# Fitting a nanobody to an acyl-CoA thioester hydrolase

A glutamate sits on a helix near the C-terminus of this target, an acyl-CoA thioester hydrolase from Alphaproteobacteria, with an arginine one turn away and a lysine next door. This charged stretch and the loops around it form the site for a nanobody. All structures and binding effects described here are inferred by computation, not observed.

Target sequence: MSGLVTFVGVAHPWMCDVMGHMNVRHYAGMFDDASFQLLGHIAGKIPDDGFGWADVRSTTEYKQEVPAGDLLTIRSLVLKVGRSSITFRQMMVGSLDGELRAVNETTTVCFDKLARRSAELEPDMRVRAEKLLADYPAD

Starting nanobody: QVQLQESGGGLVQAGGSLRLSCVASGRTLSLDYVVWFRQAPGKERKFVAAIAKGVIDYAESVKGRFTISRDNAKNTVHLQMNSLKPEDTAVYYCHSRGDDSDNAYWGKGTQVTVSS

Folding the sequences together gives this model.
């Protein structure tokens, strides 16, 4: 399976609703944690006073319920590298069976905090993002 | 419509060399940013090498054997492939994104076959 491992965790009972399944807020939290790992890898650094990321779109599709005690892995890959933006896909799978639990797709923008506007991706960031690029169909 | 065109593929014996080229159809696309990918039959497309305004990187499996370079005068990117192995057999694609846009461009691919 392609992509960078960006999260490994457990669906603890306290994350679950009365039906014994992980609540959507915890999917969101796990995807958010995974995005920090992905973007840290791409940028080679964490955000600071002058540099950051601003999410502009995020969608999540829920494929299977996650029971209490389930073991989870998120793999992240890049779908598109723009001038100042990255669109990435995060796939939450069962760590033991590899079966898809949920998919998140997010577009984020490299942001110049001092100028308060988007900034062009630095060349090294582009290269690291491109190394994670998913299969891109011709046409 | 802008398209990238790969050339230089072919059949070669193990240990041999090939030189791939990537050019843009159309005069307005600068190839400052080019990534080569390859796809073996039944496999996922995999990163091979990248050049972005002087930043160069390679997949571990090709380091020391492949060299990516840009000819600024001809607006062409080359992938020099030395010490070829049967596992290098794949269709090779160039991918580019110009400085100016969110547009991405892919070539149609060139076949490289390395016989043992």

Numbering runs sequentially along each chain and follows no antibody scheme. The glutamate is target E130, and its neighbours are R126 and K131. At the start, binder Y33 and H95 hydrogen-bond to E130, and binder D57 forms a salt bridge with K131. CDR2 covers the beginning of the helix, CDR3 reaches the target's V81–R83 segment, and the framework meets its tail, L133–Y136.

Each mutant is built on the incumbent, the best design so far, and compared with it.

## D99S

What happens when an aspartate in CDR3 becomes serine? Predicted affinity stays about level, and the starting design remains the incumbent.

Binder D99 lies near target E120, a like charge. Serine removes that pairing but only grazes target R83 and E120. Meanwhile binder V35 loses contact with target E130, and binder A52 and K53 with target P123, which may cancel any relief.

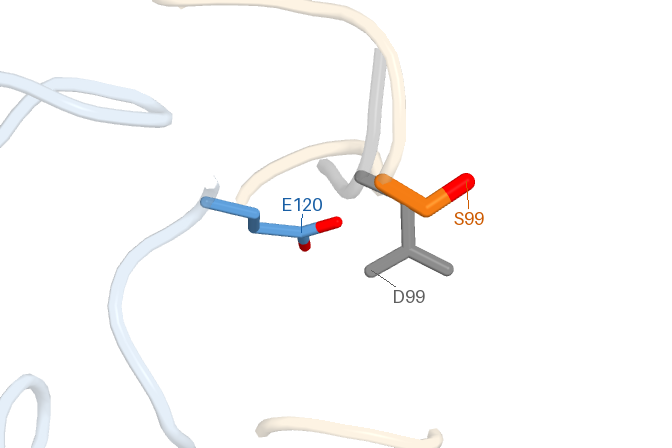
D99S near target E120, with the old side chain in gray, the new one in orange and the target in blue. Only one of the repeated predictions is pictured each time, with dashes for its possible hydrogen bonds; the discussion ignores those that don't recur across predictions.

## Y33S/R97Y/D100E

How does the binder take one edit in CDR1 together with two in CDR3? The modelled interface improves, and all three are carried forward.

Binder S33 keeps the tyrosine's contact with target R126 and its hydrogen bond to E130. Binder Y97 gives up the arginine's bond to the target V81 backbone and touches V81 and R126 only lightly, but it no longer sets a positive charge beside R126. Position 100 has no lasting contact either way. Elsewhere, binder H95 loses its bond to E130, and binder D99 is no longer close to target E120. Less repulsion is a plausible reason for the gain, though no single edit can take the credit.

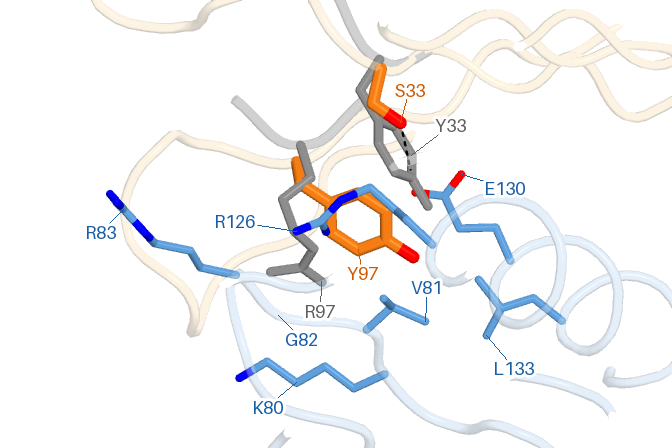
Y33S and R97Y, with target V81, G82, R83, R126 and E130 among the residues drawn.

## D57F

And a phenylalanine in place of the CDR2 aspartate? The mutant is expected to be a much weaker binder and is dropped.

Binder D57 forms a salt bridge with target K131, which a neutral ring cannot do. The mutant yields no reliable bound arrangement, so its contacts cannot be read. Lost charge, added bulk or both could be responsible.

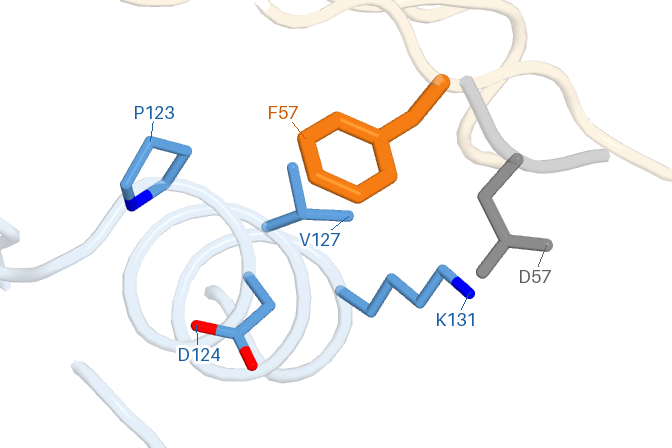
D57F beside target P123, D124, V127 and K131.

## T28S

What comes of trimming a methyl group from CDR1? Predicted affinity rises, and S28 joins the incumbent.

Neither threonine nor serine makes a lasting contact with the target. Farther off, binder Y97 gains a hydrogen bond to the target R83 backbone and binder E44 settles against target S2, while binder D102 loses a backbone bond to target K80. Any benefit is presumably indirect, perhaps through how the loops sit.

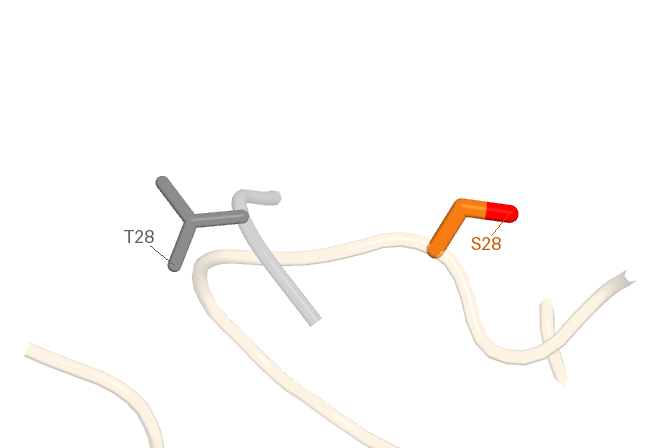
T28S, with the old binder laid onto the new pose and no target residue near enough to draw.

## D57A

How does a small side chain fare at position 57? This edit is expected to hurt, so the aspartate stays.

Alanine only brushes target V127 and K131, and the salt bridge is gone. Binder R45 also shifts from target D135 to Y136. Since both a small and a large neutral replacement fare worse, the negative charge facing K131 is probably what matters.

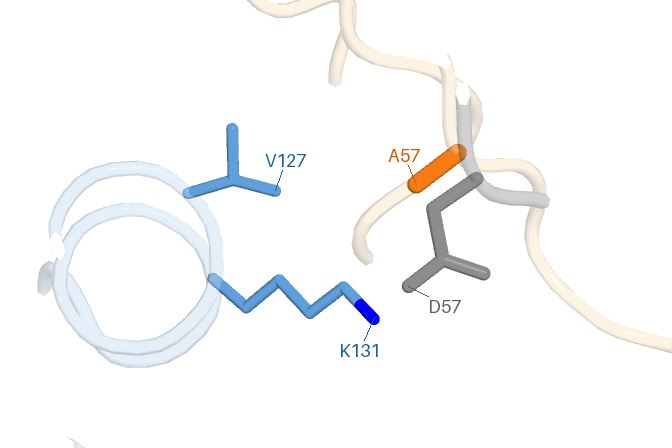
D57A beside target V127 and K131.

## D99S on the current incumbent

What does serine at 99 do now that the binder around it has changed? The modelled interface improves, and the edit is kept.

In this incumbent, binder D99 is again near target E120 and makes a backbone hydrogen bond to R83. Serine preserves the bond and removes the like charge, while binder D102 gains a salt bridge with target R83. The same edit made no difference earlier, which suggests that removing a repulsion pays only when the surrounding contacts hold.

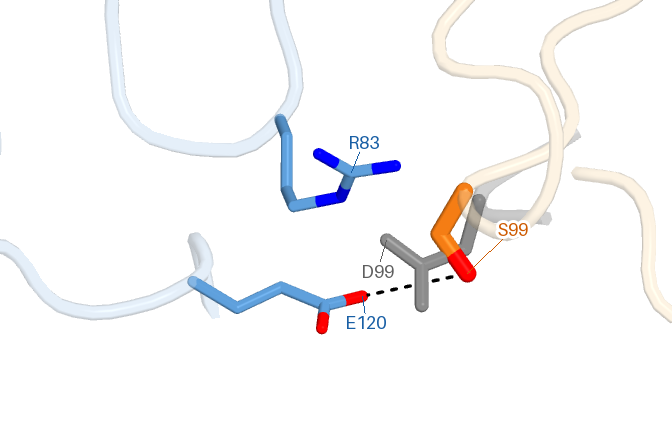
D99S with target R83 and E120.

## S33N

What if the CDR1 serine facing the helix becomes asparagine? Predicted affinity falls sharply, and serine is retained.

The local contacts do not explain this: binder N33 still touches target R126 and bonds to E130, and even rests more fully against E130. The losses lie elsewhere, in binder D102's salt bridge with target R83, binder R45's bond to the target D135 backbone and binder W106's contact with target P137. The amide may nudge the whole nanobody out of position.

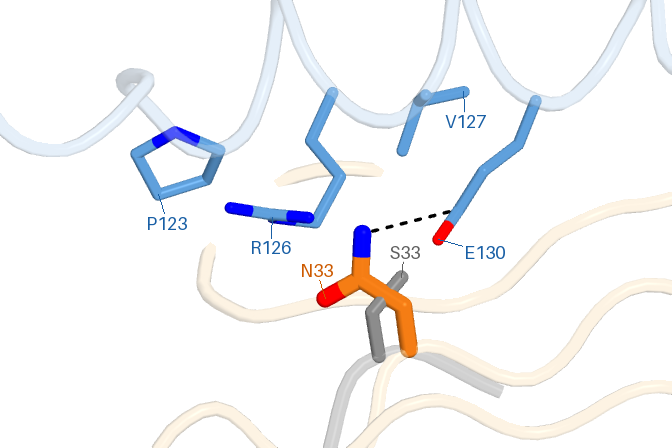
S33N among target P123, R126, V127 and E130.

## K53F

How does an aromatic ring compare with lysine in CDR2? The mutant is expected to be a weaker binder, and the incumbent stands.

Rings can stack on proline, but binder F53 only skims target P123, as the lysine does. Binder D102, R45 and W106 lose the same contacts as with S33N. The ring seems to add rigid bulk without finding a surface to lie on.

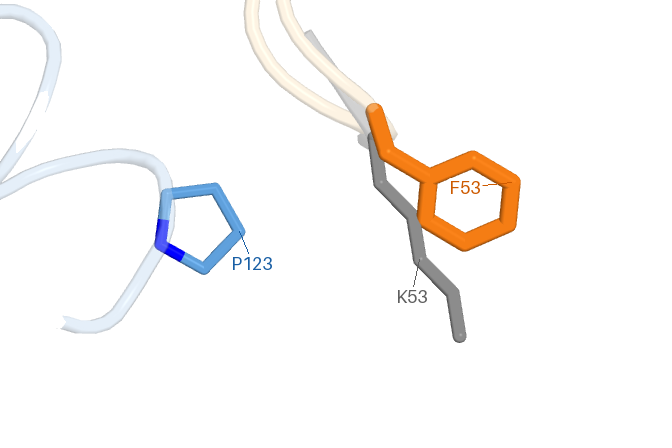
K53F next to target P123.

## A52S/S99K/D102S

What follows from a serine in CDR2 combined with two charge changes in CDR3? The modelled interface deteriorates badly, and none of the three is kept.

Binder S52, like alanine, touches the helix only faintly. Binder K99 forms a salt bridge with target E120 but loses the backbone bond to R83. Binder S102 gives up all of the aspartate's hold on target R83: the backbone bond, the close contact and the salt bridge. Releasing R83 may cost more than the new ion pair returns, although the three edits cannot be separated here.

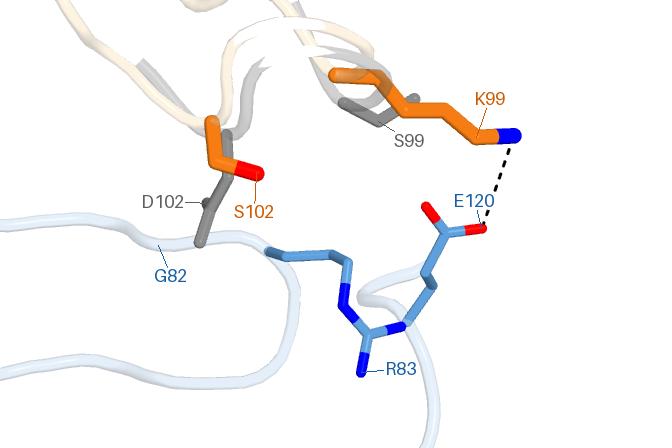
S99K and D102S with target G82, R83 and E120.

## D102L

What about changing position 102 alone, to leucine? Predicted affinity falls, so D102 remains.

Leucine still leans against target R83 but makes neither the salt bridge nor the hydrogen bond to its backbone. Binder S99 loses its bond to R83 too. Nonpolar contact appears to be a poor substitute for the polar links that tie CDR3 to this loop.

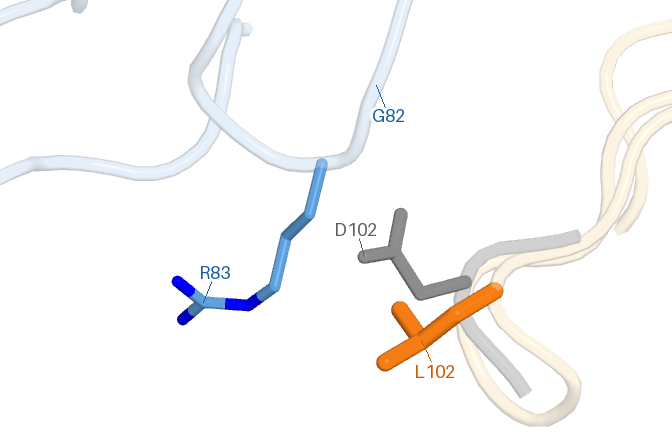
D102L beside target G82 and R83.

## A52N

What does an amide do at position 52 of CDR2? The mutant is expected to be a stronger binder and becomes the incumbent.

Alanine makes only glancing contact with target P123 and V127. Asparagine lies against P123 and hydrogen-bonds to its backbone, probably because it has both the reach and a donor group for the carbonyl. Binder W106 gains contact with target Y136. Binder R45 loses its bond to the target D135 backbone, so that bond seems dispensable.

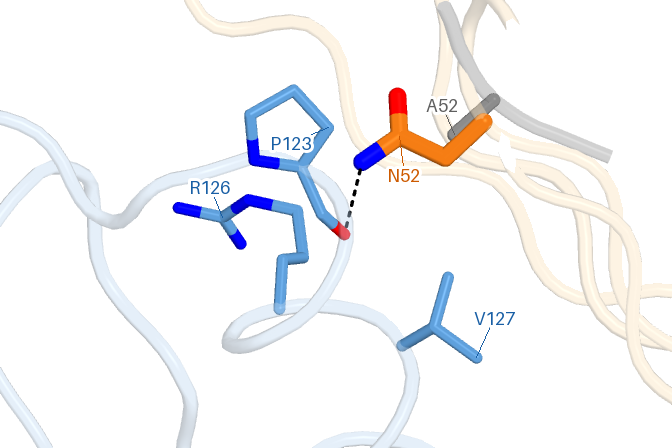
A52N with target P123, R126 and V127.

## L29M

How much does exchanging one hydrophobic CDR1 residue for another matter? It is expected to hurt a great deal, and leucine is retained.

Neither residue holds a contact with the target. Yet binder N52 loses its bond to target P123, binder Y97 leaves target G82, and binder E44 moves from target S2 toward the like charge of D135. This hints at a shifted pose, but the contacts do not show how methionine would cause one.

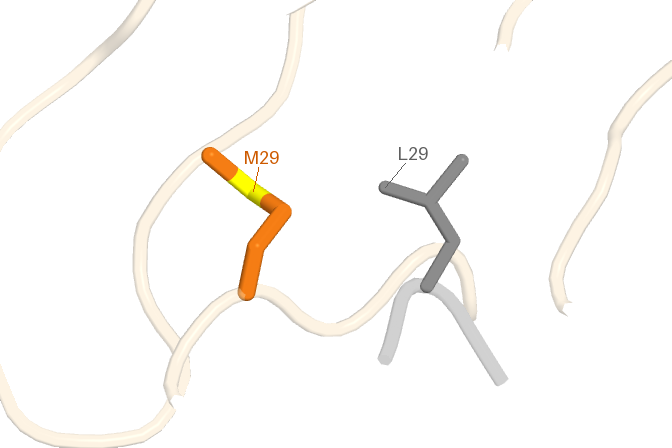
L29M, with the old binder laid onto the new pose and no target residue in range.

## S101V

What if a CDR3 serine becomes valine? Predicted affinity hardly moves, and the edit is not adopted.

Binder S101 only brushes target R83, and valine makes no lasting contact. There seems to be little here to lose.

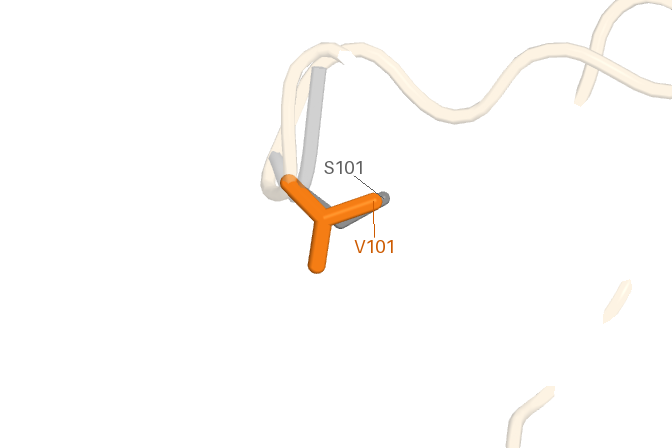
S101V, with no target residue close enough to show.

## L31K

How does a positive charge in place of a CDR1 leucine play out? The modelled interface is essentially unchanged, as is the incumbent.

Neither side chain engages the target, so the new charge presumably has nothing to attract or repel.

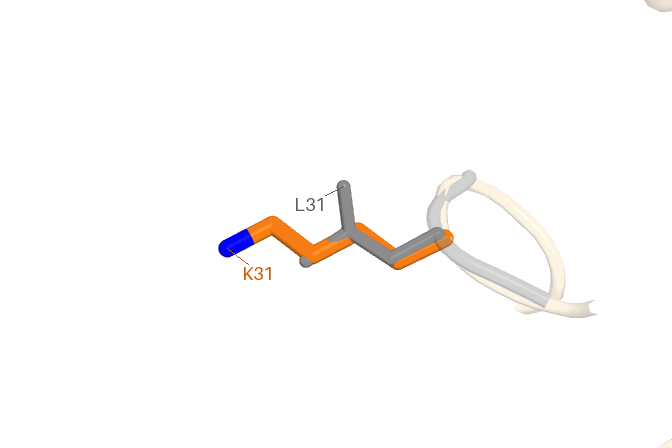
L31K, with no target residue within drawing distance.

## N103E

And a negative charge in CDR3? The mutant is expected to bind about as well as the incumbent, which stays.

Binder D102 next door reaches target R83, but position 103 finds no regular partner as either asparagine or glutamate. Being near a useful contact does not appear to be enough.

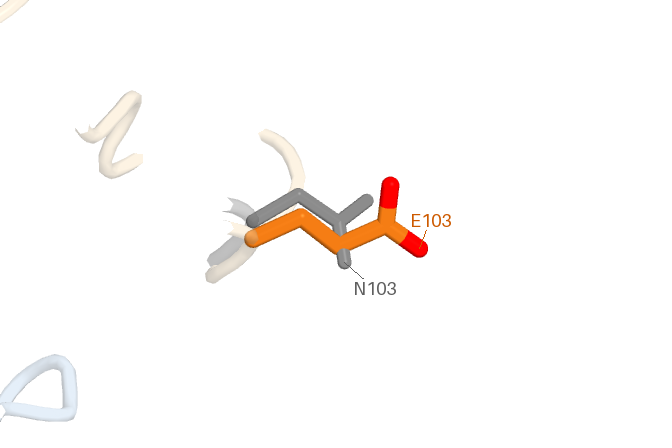
N103E, with no target residue near enough to appear.

## K53G

What happens if position 53 has no side chain at all? Predicted affinity holds steady, and lysine is left in place.

Glycine loses only a faint touch on target P123. The lysine therefore seems to contribute little in this incumbent, and the cost of K53F more likely comes from adding the ring than from removing the charge.

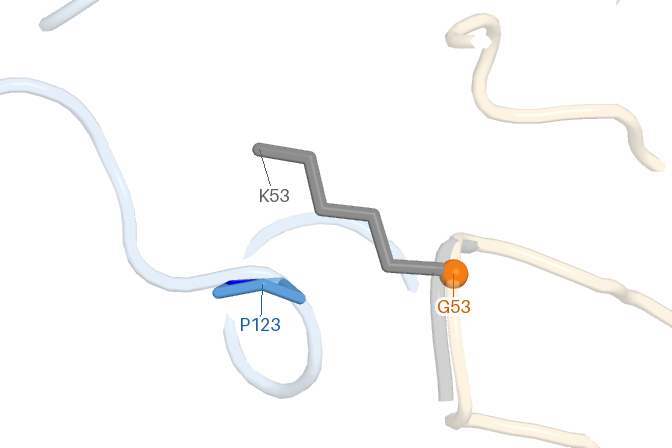
K53G near target P123.

## S33H

How does histidine do at position 33? The modelled interface deteriorates severely, and serine stays.

Binder S33 touches target R126 and bonds to E130, whereas the histidine mutant cannot be placed on the target with confidence. Size alone is not a sufficient explanation, since the starting design holds a tyrosine here. The position may be sensitive to exact geometry now that residue 97, which also meets R126, is a tyrosine.

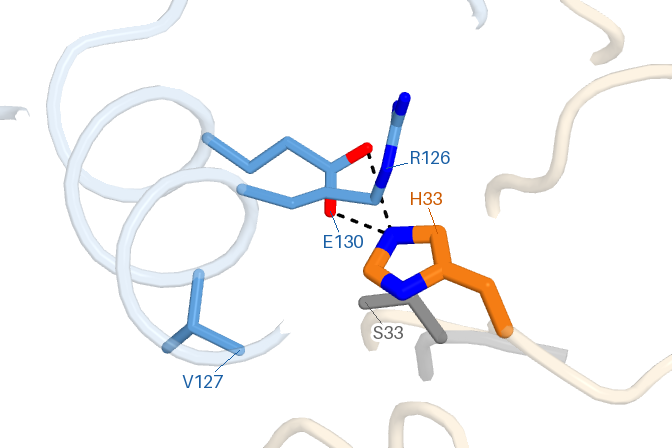
S33H among target R126, V127 and E130.

## L29M/L31K/S101V

What do these three edits, each already tried singly, do together? They are expected neither to help nor to hurt, and the incumbent is kept.

None of the new residues makes a lasting target contact. Binder N52 gains contact with target V127, and binder R45 loses a bond to the target A134 backbone. The large predicted penalty of L29M alone does not reappear, and the contacts do not say why. Single effects need not add up.

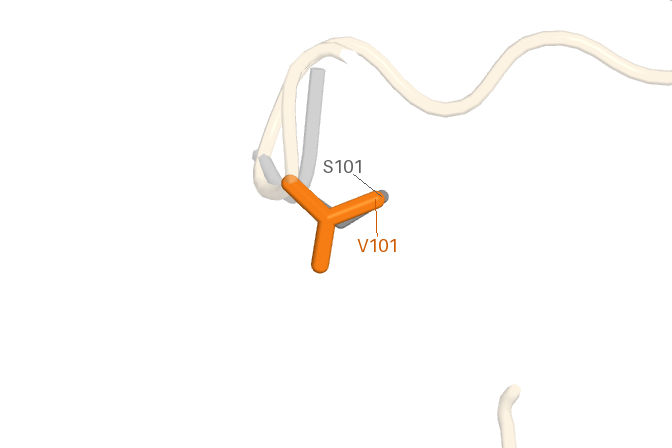
S101V in the triple mutant, with no target residue close enough to draw.

## What this target wants

The best design carries T28S/Y33S/A52N/R97Y/D99S/D100E. It is expected to be a much stronger binder than the start, and its interface is modelled with confidence.

Final nanobody: QVQLQESGGGLVQAGGSLRLSCVASGRSLSLDSVVWFRQAPGKERKFVAAINKGVIDYAESVKGRFTISRDNAKNTVHLQMNSLKPEDTAVYYCHSYGSESDNAYWGKGTQVTVSS

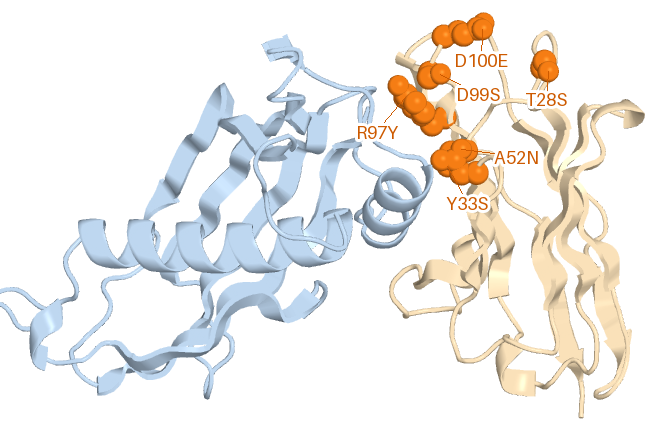
The final complex, with the target in pale blue, the binder in pale orange and the side chains that differ from the start as orange spheres.

Along the helix, the predictions favor well-placed polar groups: serine at binder 33 bonding to target E130, aspartate at 57 pairing with target K131, and asparagine at 52 reaching the target P123 backbone. Binder A50 and V55 supply nonpolar cover over target V127.

At the target's R83 loop, they favor aspartate at binder 102 and a neutral serine at 99, which ends up hydrogen-bonded to target E120. Tyrosine at binder 97 bonds to the R83 backbone and lies against target R126, though it is never tested alone. Nor are binder F37, R45, F47 and W106, the framework residues that cover target K131 and the L133–Y136 tail.

The predictions disfavor removing the acid at binder 57 or 102, asparagine or histidine at 33, and phenylalanine at 53. Like charges facing target E120 or R126 also look best avoided. Binder positions 31, 101 and 103 tolerate the edits tried, but 28 and 29 show that a residue need not touch the target to change predicted affinity.